Biochemist: The target is a DUF4936 domain-containing protein from Rhodocyclales: MTSTPVLGLYIYYRLRADLDADIAHASVRAMQAALERATGIAGRLLQRADDASTWMEIYEGVTEHAAFMHALERETAAHQLADVLASGSVRHLECFMEKR

The starting binder is this nanobody: AVQLQASGGGFVQPGGSLRLSCAASGFIFSLFSMGWFRQAPGKEREFVSAISWIEGTTYYADSVKGRFTISRDNSKNTVYLQMNSLRAEDTATYYCAATIWADQGLRTKEYYNYWGQGTQVTVSS

Co-folded model of the target and the binder:
């Protein structure tokens, strides 16, 4: 029986300039709310301090890796979050685990 | 450090077969989707195939569908690309790549975090 690492997932992207940032914000927070209902994992949403058009979503304490990723990708699609991105931007994902 | 070591390339005649391997280390292999991309001289790196870490769903570029088969062996931390019915246009450096995304963007090189140095496949009569 192997130990299941606890993961932190950090997703960053650039927003399209022609969309009201409040609309993008509401969409991301609606997705995060649905994701929390499905997984129990509350998300955070940060803005890059030196670039207001770059946001980061943070999900920590993830132990059910496959179930969480499935839910994240499902809710991202359901809330059409690809539509808030700047041309050429993608939802970049970095994955971290506890440093021991 | 993360390492993706691609191998199995070579010189082969049209209609022949090759099996590429990509041995992975430095990350938890079972949590990553794996992809193969290729680049011919003077061309952009293009998607070939990918296999998701969730459910093992496979993806293929139209140009290789039916001829190439991607598979993975989590016990060996290795992804494979079986290439059959090879054609001259398959000549390229083949790169393996890894991402934690399960379905999103697996056809898109910008979604991949880690890349191997590649292995050369040359198909010539």
């Amino acid at each position: 029986m192997t130990s299941t690492p606890v993961l932190g997932l950090y997703i960053y992207y650039r927003l399209r300039a022609d969309l009201d940032a409040d609309i993008a914000h509401a969409s991301v927070r609606a997705m995060q709310a649905a994701l929390e209902r499905a997984t129990g994992i509350a998300g955070r949403l940060l803005q890059r301090a030196d670039d207001a058009s770059t946001w980061m979503e943070i999900y920590e304490g993830v132990t059910e890796h496959a179930a969480f990723m499935h839910a994240l990708e499902r809710e991202t699609a359901a809330h059409q979050l690809a539509d808030v991105l700047a041309s050429g931007s993608v939802r970049h994902l970095e994955c971290f685990m506890e440093k021991r | 450090a993360v390492q993706l070591q691609a191998s199995g390339g070579g010189f082969v005649q049209p209609g022949g077969s090759l099996r590429l391997s990509c041995a992975a280390s430095g990350f938890i292999f079972s949590l990553f989707s794996m992809g193969w991309f290729r680049q011919a001289p003077g061309k952009e790196r293009e998607f070939v195939s990918a296999i998701s870490w969730i459910e093992g769903t496979t993806y293929y570029a139209d140009s290789v569908k039916g001829r190439f088969t991607i598979s993975r062996d989590n016990s060996k931390n290795t992804v494979y690309l079986q290439m059959n019915s090879l054609r001259a246009e398959d000549t390229a450096t083949y790169y393996c790549a890894a991402t934690i995304w399960a379905d999103q963007g697996l056809r898109t090189k910008e979604y991949y975090n880690y890349w191997g140095q590649g292995t050369q496949v040359t198909v010539s009569s």

Where do they meet?

Structural biologist: On a target helix spanning His65 to Thr76 and a loop and strand from Val90 to Met97. The nanobody's CDR1 and CDR2 touch the start of the helix, while CDR3 bridges helix and strand. Numbering is sequential along each chain, without an antibody scheme. All structures and binding effects here are computed, not measured.

Biochemist: How does Ala102Lys + Gln104Lys alter recognition of the target?

Structural biologist: Predicted recognition worsens sharply. Both original CDR3 residues hydrogen-bond through their backbones to target Glu73, but the variant cannot be placed reliably. Adding positive charge near a glutamate does not guarantee a salt bridge.

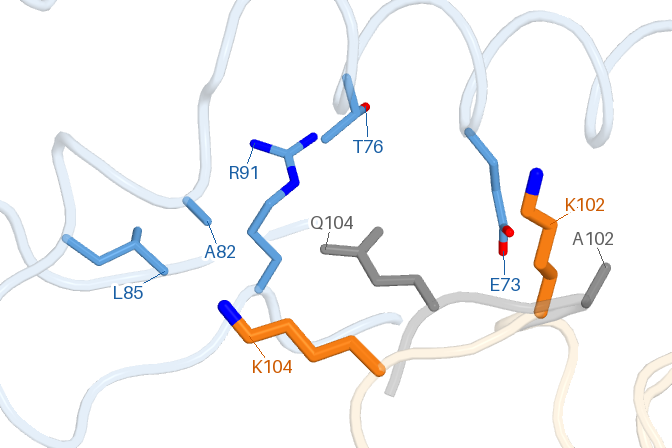
Ala102Lys + Gln104Lys near target Glu73, Thr76 and Arg91, with old side chains gray, new ones orange and target residues blue. Here and below, any dashes link polar atoms that lie close in one sampled model; the description keeps to bonds found in a majority of the models.

Biochemist: Does Ala102His damage binding?

Structural biologist: It does; predicted binding suffers, and no dependable pose emerges. With the binder's backbone so close to target Glu73, there may be little room for a ring in place of alanine's methyl.

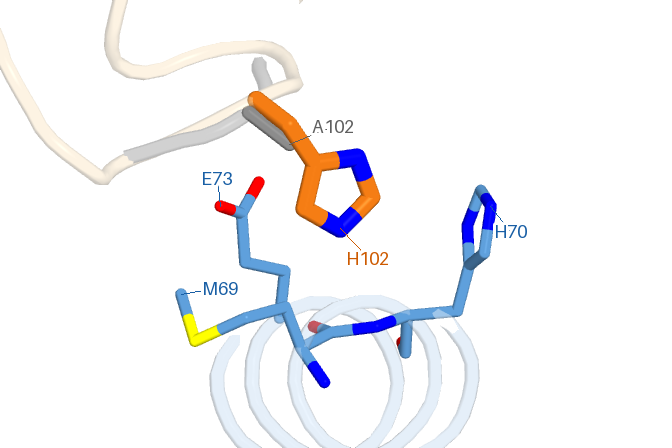
Ala102His beside target Met69, His70 and Glu73.

Biochemist: What's the binding outcome of Ala102Arg?

Structural biologist: A large predicted reduction, with the new contacts uncertain. Arginine could in principle pair with target Glu73, but I infer that its bulk disturbs the close backbone approach that alanine allows.

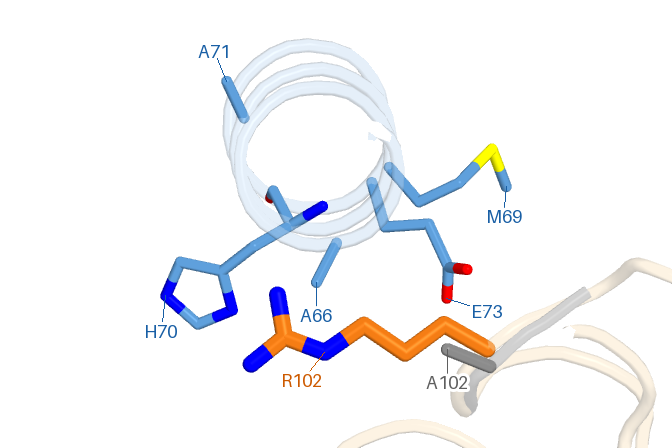
Ala102Arg, laid onto the earlier design's pose, near target Met69, His70 and Glu73.

Biochemist: How does Gln104Leu compare with the best design so far, still the starting one?

Structural biologist: It probably outperforms it, and the edit is carried forward. Leucine keeps the backbone hydrogen bond to target Glu73 and also rests against that residue, plausibly along the nonpolar part of its side chain. Binder Ile54 gains contact with target His70 as well.

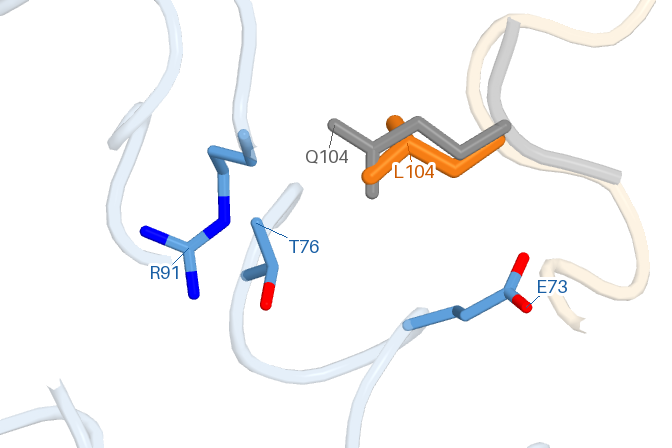
Gln104Leu with target Glu73, Thr76 and Arg91.

Biochemist: What does Tyr111Gln + Asn113Gln do to recognition?

Structural biologist: It is predicted to become much worse. In the best design so far, binder Tyr111 lies against target Val90 and Arg91, while binder Asn113 hydrogen-bonds to target Glu94 and the Leu93 backbone. The variant has no trustworthy placement; losing the ring or lengthening the amide could each be responsible.

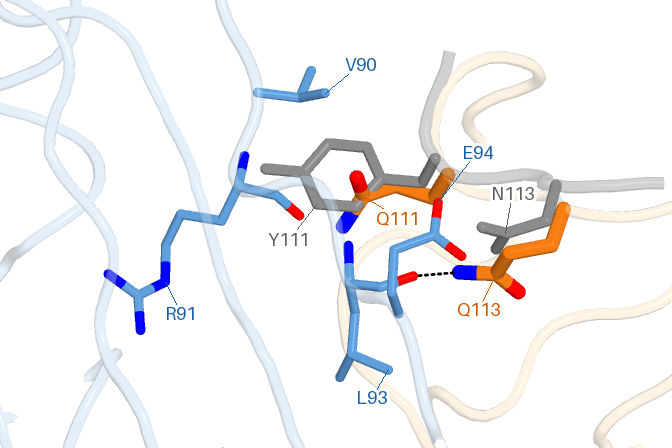
Tyr111Gln + Asn113Gln beside target Val90, Arg91, Leu93 and Glu94.

Biochemist: Does Tyr111Ala alone harm binding?

Structural biologist: Yes, modelled binding suffers. The new pose is uncertain, but a methyl presumably cannot cover the target's Val90 and Arg91 as the aromatic ring does.

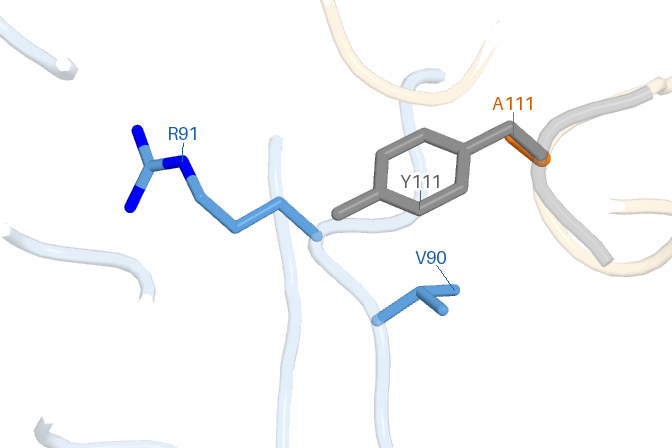
Tyr111Ala next to target Val90 and Arg91.

Biochemist: What comes of Leu31Ser + Ala102Arg?

Structural biologist: A large drop in predicted binding. Leu31, in CDR1, normally touches target His65, and binder Ala102 bonds to target Glu73; the variant finds no convincing arrangement. The arginine is already very costly alone, so serine's share is unknown.

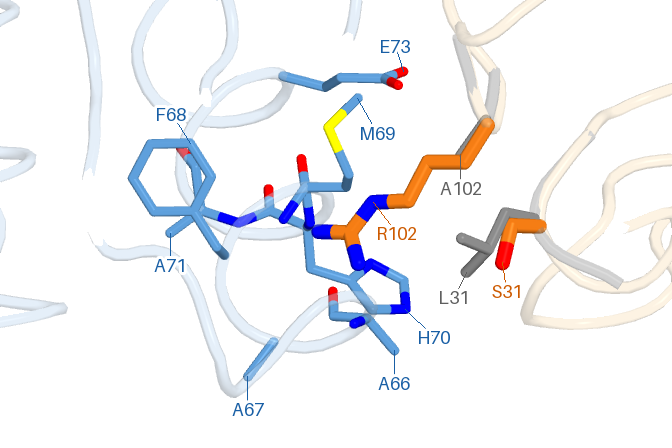
Leu31Ser + Ala102Arg, laid onto the earlier design's pose, with target Ala66, Met69, His70 and Glu73.

Biochemist: How does Trp101Tyr + Tyr111Glu fare against the best design so far?

Structural biologist: It probably underperforms by a wide margin. Binder Trp101 nestles among target Ile11, Met69, Leu72, Glu73, Arg91 and Leu93, and hydrogen-bonds to the Arg91 backbone. The variant's contacts are unresolved. Tyrosine may underfill that largely hydrophobic site, while glutamate swaps the other ring for a charge beside target Val90.

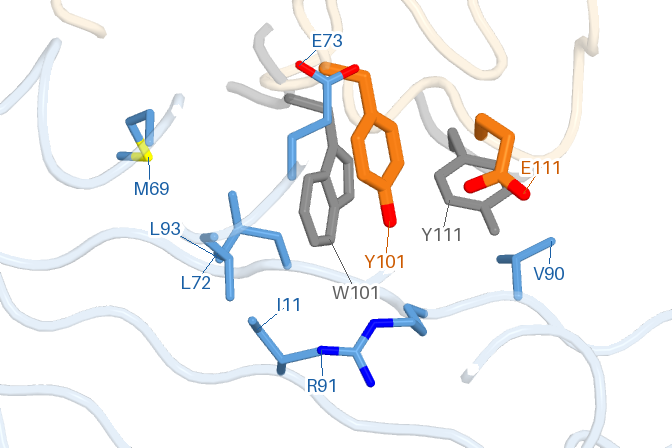
Trp101Tyr + Tyr111Glu among target Ile11, Met69, Leu72, Val90, Arg91 and Leu93.

Biochemist: How does Glu110Met + Asn113Tyr change recognition?

Structural biologist: Computed recognition worsens greatly, leaving no reliable pose. Binder Glu110 ordinarily touches target Val90, and binder Asn113 bonds to the target strand. A bulky tyrosine may not reproduce those bonds, though the two edits' effects cannot be separated.

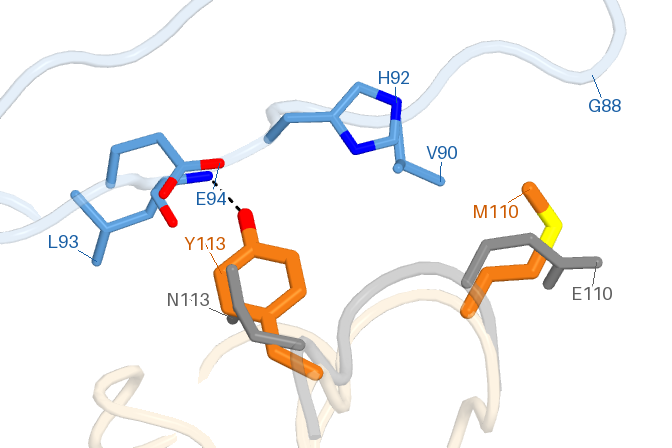
Glu110Met + Asn113Tyr near target Val90, His92, Leu93 and Glu94.

Biochemist: Does Ile54Leu + Ile100Ala damage binding?

Structural biologist: It doesn't; predicted binding improves greatly, and both edits join Gln104Leu in the best design so far. In CDR2, Leu54 touches target Ala66 and His70, as isoleucine does. In CDR3, Ala100 keeps contact with target Leu93 but gives up Cys95, and binder Leu104 now reaches target Thr76. Less bulk may let CDR3 settle better, but neither edit can be credited alone.

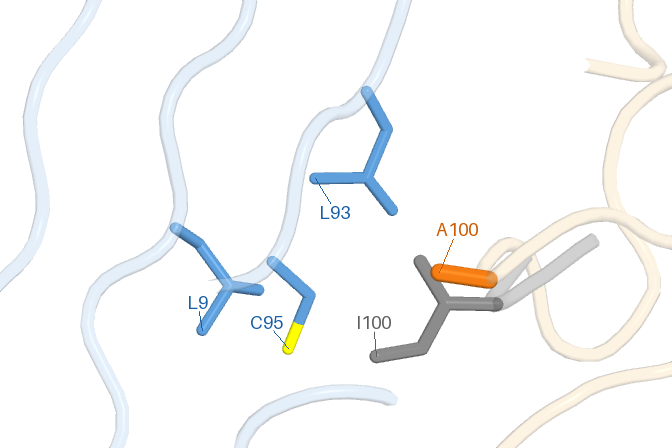
Ile100Ala with target Leu9, Leu93 and Cys95.

Biochemist: What's the outcome of Trp53Gln + Leu104Asn?

Structural biologist: A steep reduction in expected binding. Binder Trp53 covers target His65, Ala66 and Met69, and binder Leu104 meets target Glu73 and Thr76. The variant cannot be positioned with confidence, perhaps because smaller, polar residues sacrifice packing at both ends of that helical patch.

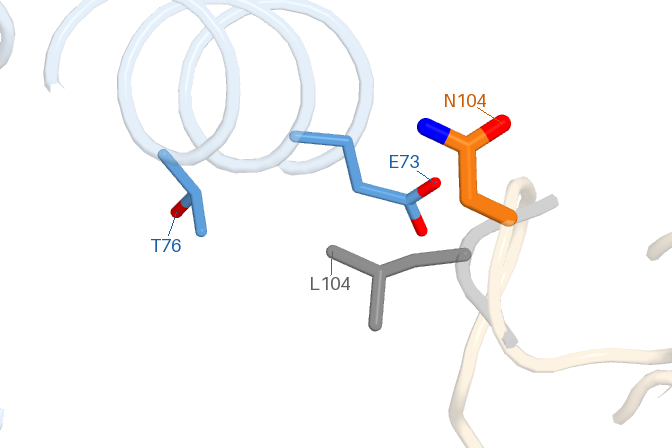
Leu104Asn, laid onto the earlier design's pose, beside target Glu73 and Thr76.

Biochemist: How does Trp53Gln + Ala102Arg compare with the best design so far?

Structural biologist: It probably falls far short. Binder Gln53 only grazes target His65 and Met69, where tryptophan sits snugly. Binder Arg102 keeps the backbone bond to target Glu73, but binder Leu104 loses target Thr76. Keeping that bond is apparently not enough.

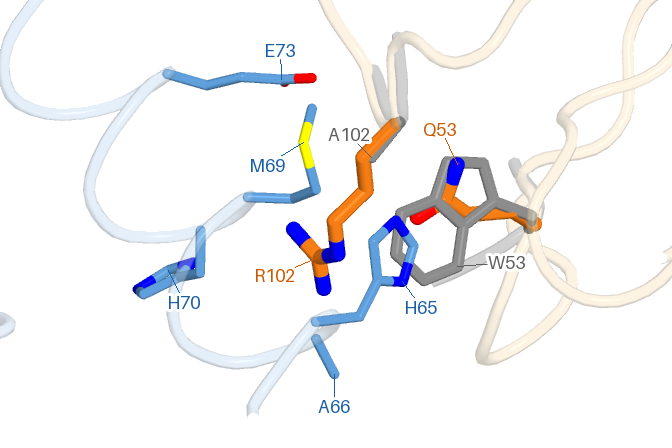
Trp53Gln + Ala102Arg with target His65, Ala66, Met69, His70 and Glu73.

Biochemist: How does Leu54Pro alter recognition?

Structural biologist: It worsens in the prediction. Proline keeps contact with target His70 but loses Ala66, and binder Leu104 parts from target Thr76. A new hydrogen bond from binder Glu55 to target His70 does not compensate. Proline's short, rigid ring may shift how CDR2 sits.

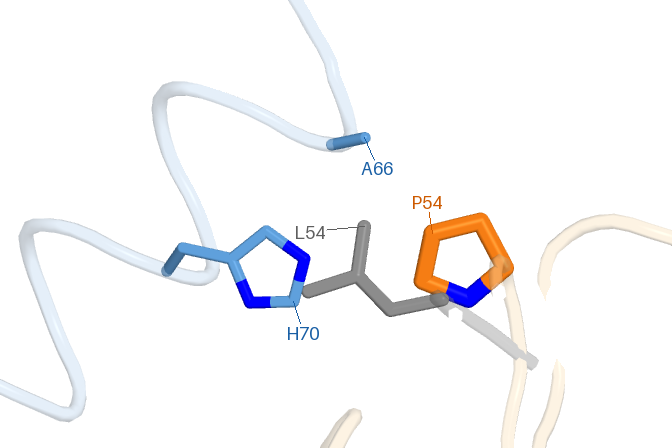
Leu54Pro beside target Ala66 and His70.

Biochemist: Does Leu31Tyr + Ala102Val hurt binding?

Structural biologist: It does; predicted binding suffers badly. Binder Tyr31 keeps target His65 and adds Pro5, while binder Val102 keeps its bond to target Glu73 and adds Met69. However, binder Trp53 loses target Ala66, and binder Leu104 loses target Thr76. The added bulk may displace more useful contacts.

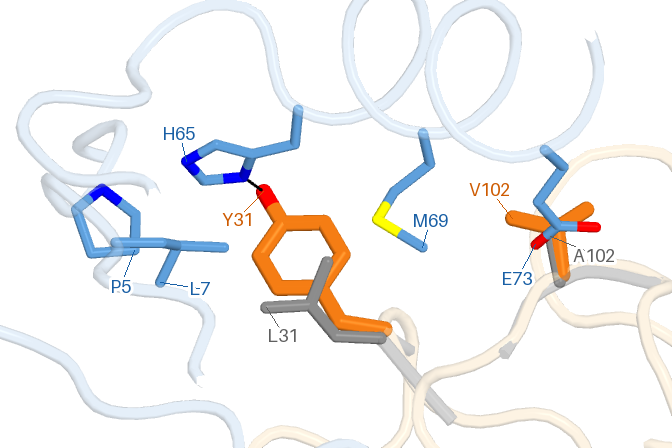
Leu31Tyr + Ala102Val near target Pro5, His65, Met69 and Glu73.

Biochemist: What's the binding outcome of Trp101Arg?

Structural biologist: A large predicted reduction, with no credible bound arrangement. Arginine can donate hydrogen bonds, but its flexible, charged side chain seems a poor substitute for a flat indole among target Ile11, Met69, Leu72 and Leu93.

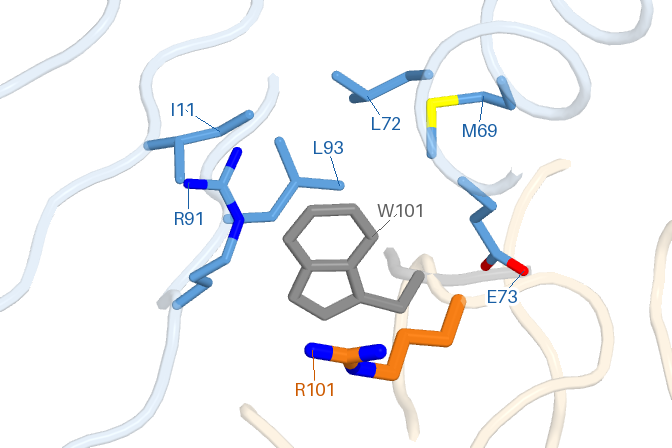
Trp101Arg among target Ile11, Met69, Leu72, Glu73, Arg91 and Leu93.

Biochemist: How does Ala100Met measure up to the best design so far?

Structural biologist: It probably underperforms it. Methionine touches target Cys95 but loses alanine's contact with target Leu93. The starting isoleucine reaches Cys95 too, so I infer that staying small here matters more than that contact.

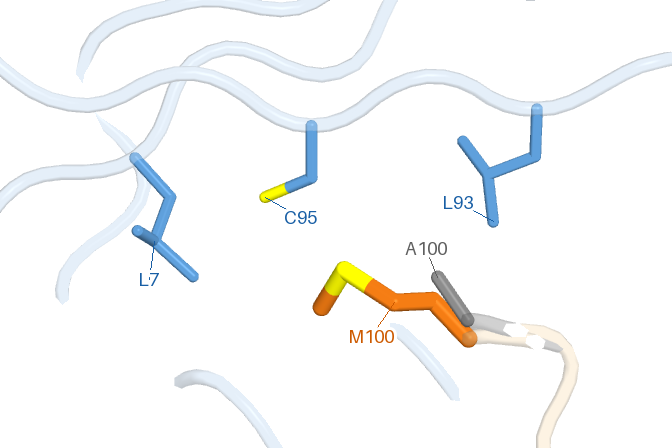
Ala100Met with target Leu7, Leu93 and Cys95.

Biochemist: Which design ranks best overall?

Structural biologist: Ile54Leu + Ile100Ala + Gln104Leu, predicted to bind far better than the start, although confidence in its modelled interface is only moderate. Its sequence is: AVQLQASGGGFVQPGGSLRLSCAASGFIFSLFSMGWFRQAPGKEREFVSAISWLEGTTYYADSVKGRFTISRDNSKNTVYLQMNSLRAEDTATYYCAATAWADLGLRTKEYYNYWGQGTQVTVSS

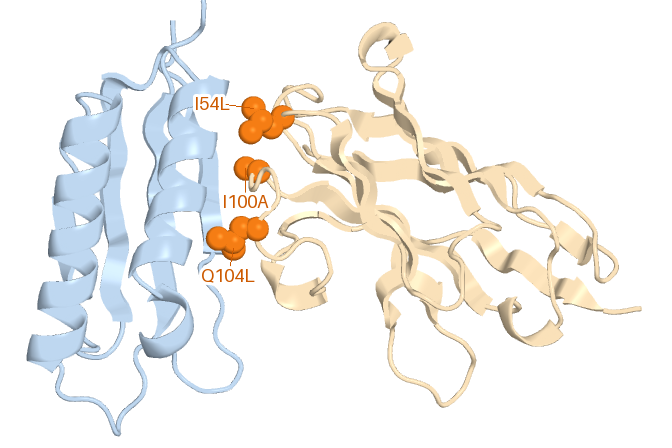
The whole final complex, with the target pale blue, the binder pale orange and the side chains from Ile54Leu + Ile100Ala + Gln104Leu as orange spheres.

Biochemist: So what does this target want from a binder?

Structural biologist: The predictions favor a tryptophan at binder position 101, between the target's helix and strand, followed by a backbone at 102 to 104 that hydrogen-bonds to target Glu73. They favor alanine on either side of that tryptophan, and leucines at 54 and 104 against the helix. Binder Tyr111 supplies a ring over target Val90 and Arg91. The binder's Leu31 and Trp53 on the helix and Asn113 on the strand also look worth keeping, though they change only in paired edits.

In the binder, the predictions argue against larger or positively charged residues at 102, arginine at 101, methionine at 100, proline at 54 and removing the ring at 111. An added contact seems to help little if it costs the packing already in place.